Engineer: The target is glutathione transferase from Ditylenchus.

Target sequence: MRARTGLAGKDDWEQAKVDEFADFHKDVQSKFHDFIFPADMAKSPEMASGAMKVAEEMFPYYERQLNTSADSGLLFPSITWADFAVADFFETIQQAYPIMWAGFPKLEEYRNKVHSLPQLSGYLHQRKVTPN

Starting antibody Fv: VH: DVQLQESGPSLVKPSQTLSLTCSVTGDSVTADDWSWIRKFPGNRLEYMGFVDLSGDTYYNPSLKSRISITRDTSKNQYYLDLNSVTTEDTATYYCANKRLKYWGQGTLVTVSA VL: DIVLTQSPATLSVTPGNSVSLSCRASQSIDFFLHWYQQKSHESPRLLIKYVFLLQSGIPSRFSGSGSGTDFTLSINSVETEDFGMYFCQQSLSDPYTFGGGTKLEIK

Predicted complex (target, then binder):
Amino acid sequence: MRARTGLAGKDDWEQAKVDEFADFHKDVQSKFHDFIFPADMAKSPEMASGAMKVAEEMFPYYERQLNTSADSGLLFPSITWADFAVADFFETIQQAYPIMWAGFPKLEEYRNKVHSLPQLSGYLHQRKVTPN
Amino acid sequence: DVQLQESGPSLVKPSQTLSLTCSVTGDSVTADDWSWIRKFPGNRLEYMGFVDLSGDTYYNPSLKSRISITRDTSKNQYYLDLNSVTTEDTATYYCANKRLKYWGQGTLVTVSA
Amino acid sequence: DIVLTQSPATLSVTPGNSVSLSCRASQSIDFFLHWYQQKSHESPRLLIKYVFLLQSGIPSRFSGSGSGTDFTLSINSVETEDFGMYFCQQSLSDPYTFGGGTKLEIK
């Protein structure tokens, strides 16, 4: 598989760490699947509490990763595709359970930071012009 | 497996600084957010503040000018300093993680002349 | 600050009977409401997180309900070890705040 230039990581070490973190991120998405999908399951208070339990278990690992790269405010010293994948997932969480961020204000701040990045705007614009 | 233990004086004079230590075992002090809570006579609980993973602090506004929470990673401890105490600061002081799952046993501090 | 009002202040019950403890918030806290038990000479013990989530090691006779501003802790068939203080706590808004407590005592 061809790595995306400029977003895969700065060097081989960073690229390996990004790939490792992506595996963790996929596990988090899997654990949230039943709380977000299918859309016809109404988001009862009980479902929201369950989603919060998963967040309390898994989201501290995002916070720890951000803490290791505090100078950048990103998951890694360089901006990578992992930032966009995680911020996109956090946007899905925002749409389903907006109140969840009361428990994770630093992750809310991170999501907002990534969504404001010029690199994201350019990345999303390029995706829209390739309709295939 | 996480255990918390408060230590410090049981009696403090008015206008002095109340200083308490929380010893953490079973986890690194840099692996969680750590807080102080106090319980006044009459069973009123107050969340005093916390220090987060990166070392940033949050303090209850009612205490902002008087409170300091710090960490020592080499000793795996965190601390409470509460300046300029009065008899109204008499309470049982608890250390706990931010999310209040793990609590110390509590230590009664009496502020009296 | 979000004020949590617990009622009644004291609840006398004969063991074997069921009880409900009320916590009311001064504004909506959605599901960010937690329940603690504190027995004499002990630290608080987390019973229920996020209104409904019974913590590991807590007997199934404890349950929680409610949302928004009105919350209830229920104890089905109270046992002698259940007597003590019960506090609710909100985590939606800083600073976190606690209710004034309900003392559960033997009738």

Analyst: Every structure and outcome here is a computational prediction, not a measurement.

Engineer: Numbering each chain sequentially, HC L53 touches target E63, while LC D30 and L92 touch target I99. Does HC L53V with LC D30E and L92Y weaken predicted binding?

Analyst: Yes, greatly. No reliable pose emerges, so the replacement responsible is unclear.

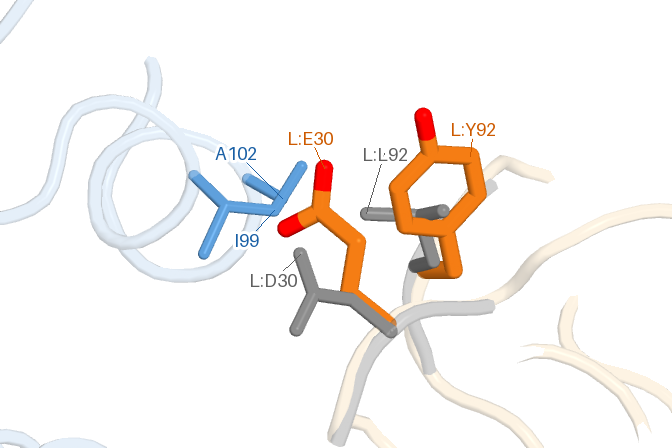
LC L92Y and D30E overlaid on the parent pose near target I99 and A102, with old side chains gray, new ones orange and target residues blue. In every panel, a dashed line is a polar contact in that particular model; the text counts only contacts that most of the models share.

Engineer: LC F31 rests on target A48, S49, M52 and I99, and LC F52 on P45 and E46. What would you anticipate from LC F31G and F52L with HC L53S, opposite target E63?

Analyst: A steep predicted decline, without a settled pose. Glycine removes a broadly packed ring, a plausible but unisolated cause.

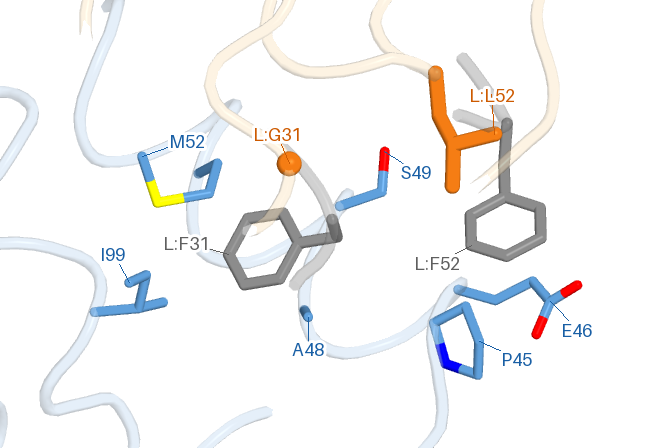
LC F52L and F31G near target P45, E46, A48, S49, M52 and I99.

Engineer: HC R99 lies against target E56 and F104 and hydrogen-bonds to the G103 backbone. True or false: HC R99H with L53S outperforms the parent sequence.

Analyst: False, it is predicted to underperform badly, with no dependable pose. Histidine may lack arginine's reach, though L53S could also contribute.

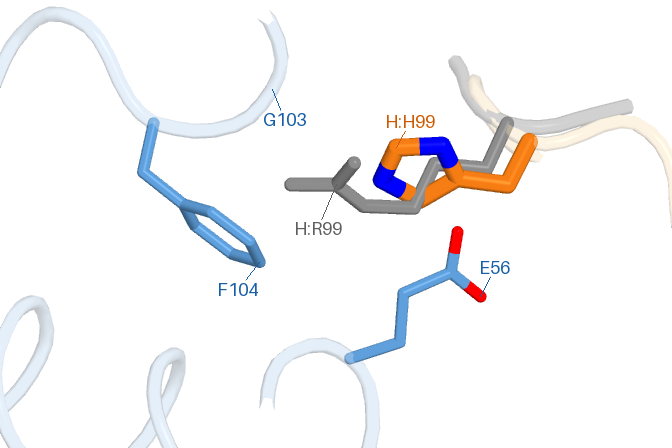
HC R99H near target E56, G103 and F104.

Engineer: LC F32 touches target I99 and A102; LC S91 has no consistent contact. Do LC F32H and S91R weaken binding?

Analyst: Yes, sharply in the prediction, and the pose becomes uncertain. Added polarity and bulk may suit this nonpolar patch poorly.

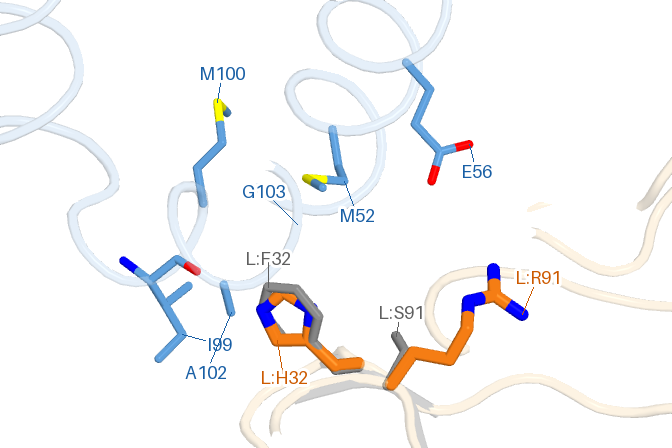
LC F32H and S91R overlaid on the parent pose near target M52, E56, I99 and A102.

Engineer: LC framework residue K49 forms a salt bridge with target E56. What do you expect from LC K49V, F52L and L92P, also altering contacts with target P45, E46 and I99?

Analyst: A large predicted decline, with no convincing pose. Valine cannot keep the bridge, and proline may distort CDR-L3.

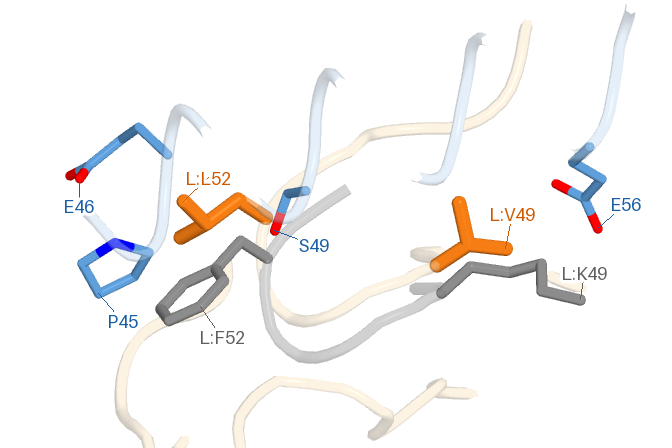
LC F52L and K49V near target P45, E46, S49 and E56.

Engineer: LC D30 meets target I99, and LC F52 meets P45 and E46. True or false: LC D30Y with F52Y beats the parent sequence.

Analyst: True, it is predicted to, and becomes the parent sequence. Both tyrosines keep those partners. A ring probably suits isoleucine better than a carboxylate does, but neither replacement is isolated.

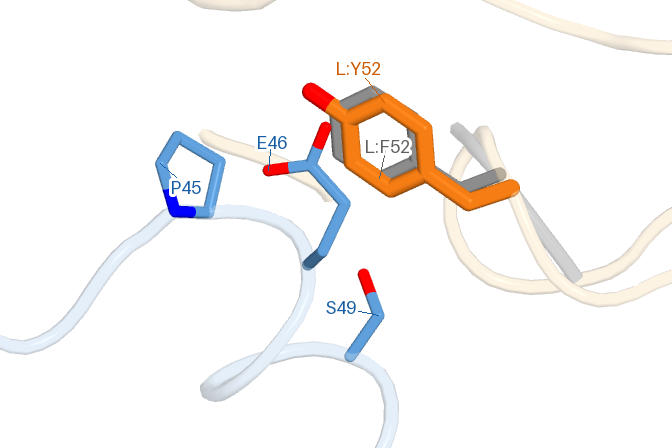
LC F52Y near target P45, E46 and S49.

Engineer: HC D52 and D56 form salt bridges with target K106; LC L53 touches target S49 and K53. Do HC D52R and D56A with LC L53I weaken binding?

Analyst: Yes, predicted binding falls steeply, with no trustworthy pose. Removing both acids and facing lysine with arginine probably spoils the charge pairing.

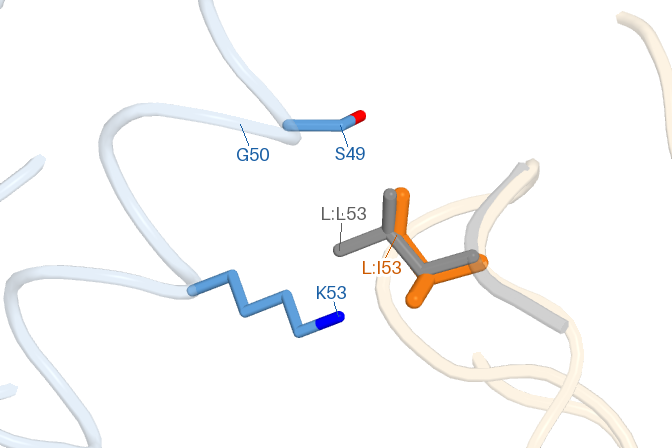
LC L53I near target S49, G50 and K53.

Engineer: HC R99 now also forms a salt bridge with target E56. LC F32 touches target I99 and A102, and LC Y52 touches P45 and E46. What about HC R99D with LC F32Y and Y52H?

Analyst: A large modelled decline, leaving the pose unresolved. Aspartate could repel target E56, although either ring change may matter.

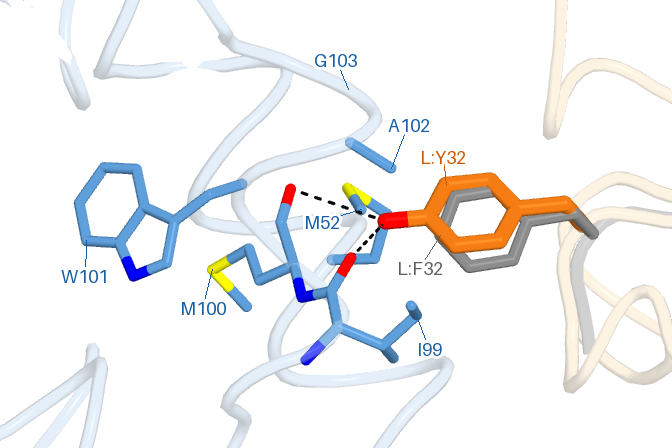
LC F32Y near target M52, I99, A102 and G103.

Engineer: LC Y50 packs against target S49, M52 and E56, hydrogen-bonding to S49 and E56. True or false: LC Y50V with the nearby K49Y and Y52F outperforms the parent sequence.

Analyst: False, it is predicted to trail far behind, without a credible pose. Y52F merely restores the starting residue, so losing the LC K49 and Y50 grip on target E56 seems likelier to matter.

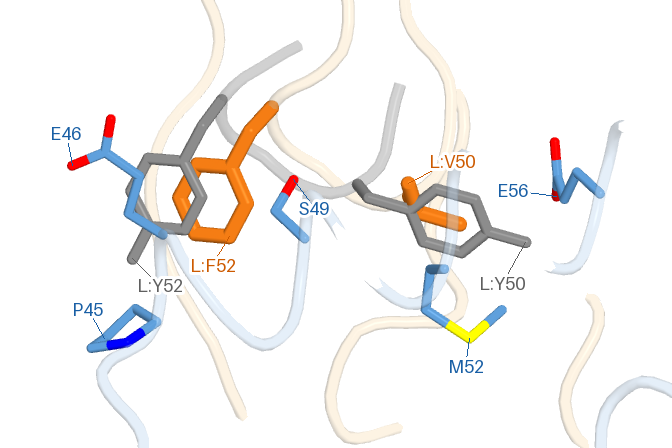
LC Y50V and Y52F near target P45, E46, S49, M52 and E56.

Engineer: HC D52 pairs with target K106, HC R99 with E56, and LC L92 touches I99. Do HC D52Q and R99E with LC L92M weaken binding?

Analyst: Yes, by a wide predicted margin, and no firm pose appears. Two salt bridges become impossible, which may explain it.

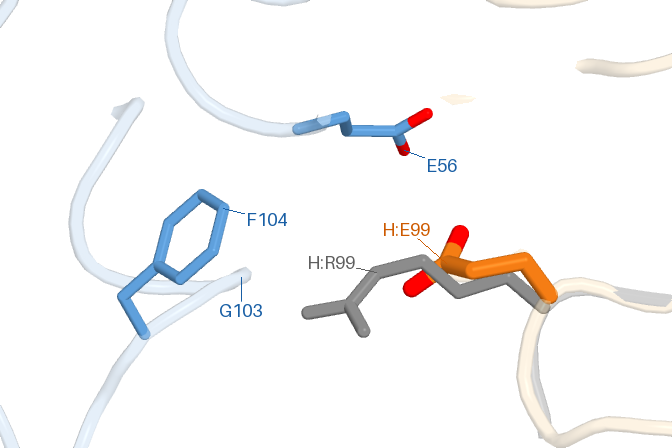
HC R99E overlaid on the parent pose near target E56, G103 and F104.

Engineer: LC L53 sits against target S49 and K53. What do you anticipate from LC L53I alone?

Analyst: A predicted improvement, making this the parent sequence. Isoleucine keeps both contacts, and LC Y52 gains one with target S49, perhaps because the different branching settles the loop. That points to the HC replacements in the earlier mutant containing L53I.

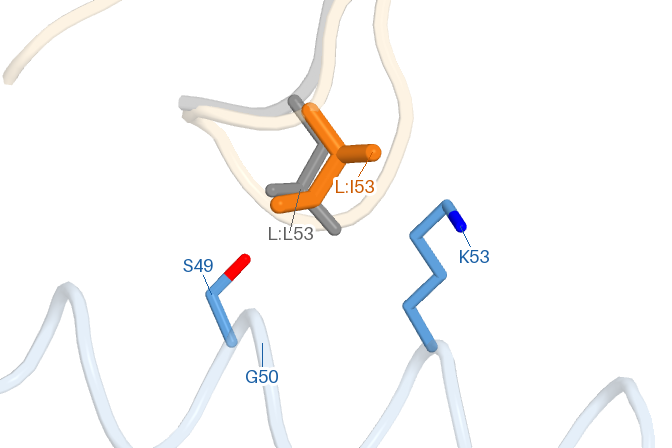
LC L53I near target S49, G50 and K53.

Engineer: HC L53 now touches target E63 and N67; LC V51 has no regular partner. True or false: HC L53F with LC V51A outperforms the parent sequence.

Analyst: False, they roughly tie in the prediction, so the parent sequence stays. Phenylalanine also reaches target K106, while alanine gains nothing. There seems to be room for a ring, without evident benefit.

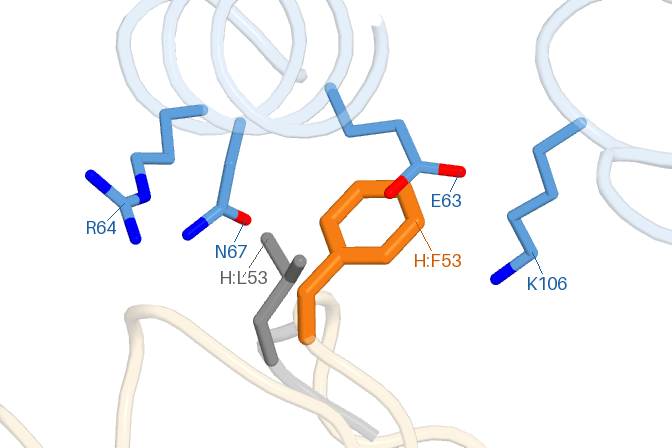
HC L53F near target E63, R64, N67 and K106.

Engineer: HC A31 touches target R64 and makes a backbone hydrogen bond with it; LC F32 touches target I99 and A102. Do HC A31D and LC F32M weaken binding?

Analyst: No, predicted binding is essentially unchanged, and neither is kept. Aspartate preserves both R64 interactions without forming a salt bridge. Methionine trades its partners for target M52, possibly an even exchange.

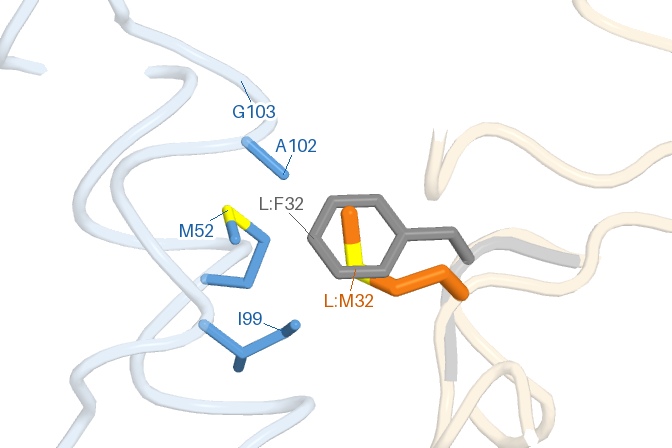
LC F32M near target M52, I99, A102 and G103.

Engineer: HC K101 has no lasting target contact. What would you expect from HC K101S and A31L with LC F32M, the latter two facing target R64 and I99?

Analyst: A predicted improvement, and all three are kept. Leucine retains the R64 interactions, methionine touches target M52 and I99, and serine stays uninvolved. HC L53 gains target R64, while HC D33 sits near like-charged E63. Leucine may pack well along arginine's hydrocarbon stem. Since the previous mutant also had F32M, the HC replacements make the difference, but cannot be separated.

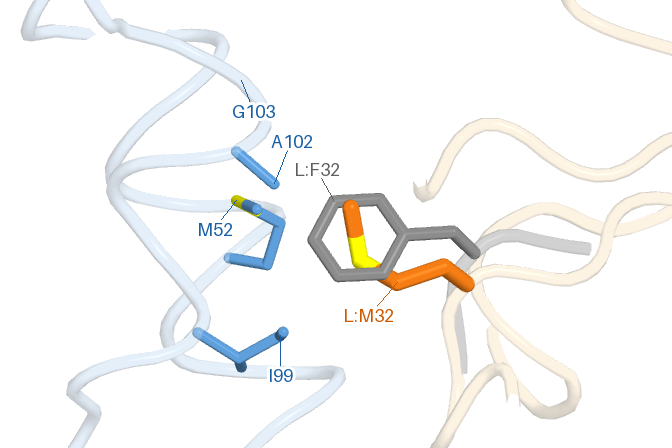
LC F32M near target M52, I99, A102 and G103.

Engineer: Which design is best overall?

Analyst: This last mutant, carrying HC A31L and K101S with LC D30Y, F32M, F52Y and L53I. It is predicted to bind far better than the start, with a moderately confident interface.

Its sequence: VH: DVQLQESGPSLVKPSQTLSLTCSVTGDSVTLDDWSWIRKFPGNRLEYMGFVDLSGDTYYNPSLKSRISITRDTSKNQYYLDLNSVTTEDTATYYCANKRLSYWGQGTLVTVSA VL: DIVLTQSPATLSVTPGNSVSLSCRASQSIYFMLHWYQQKSHESPRLLIKYVYILQSGIPSRFSGSGSGTDFTLSINSVETEDFGMYFCQQSLSDPYTFGGGTKLEIK

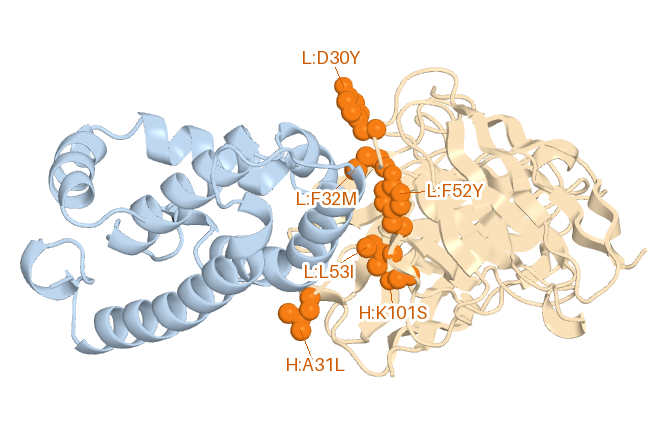
The final complex, with the target pale blue, the binder pale orange and changed side chains as orange spheres.

Engineer: What does this target want from a binder?

Analyst: The predictions favor aromatic or nonpolar packing on its largely helical surface: LC Y30, F31, M32 and L92 around target I99, LC Y52 and I53 around target S49, and HC L31 and L53 against target R64.

They also favor complementary polar groups: HC D52 and D56 for target K106, LC K49 and Y50 for target E56, and HC R99 reaching the target G103 backbone. Avoid removing or reversing those charges, or stripping the rings from LC 31 and 50. These cautions come from combined replacements; only LC L53I has a predicted benefit on its own.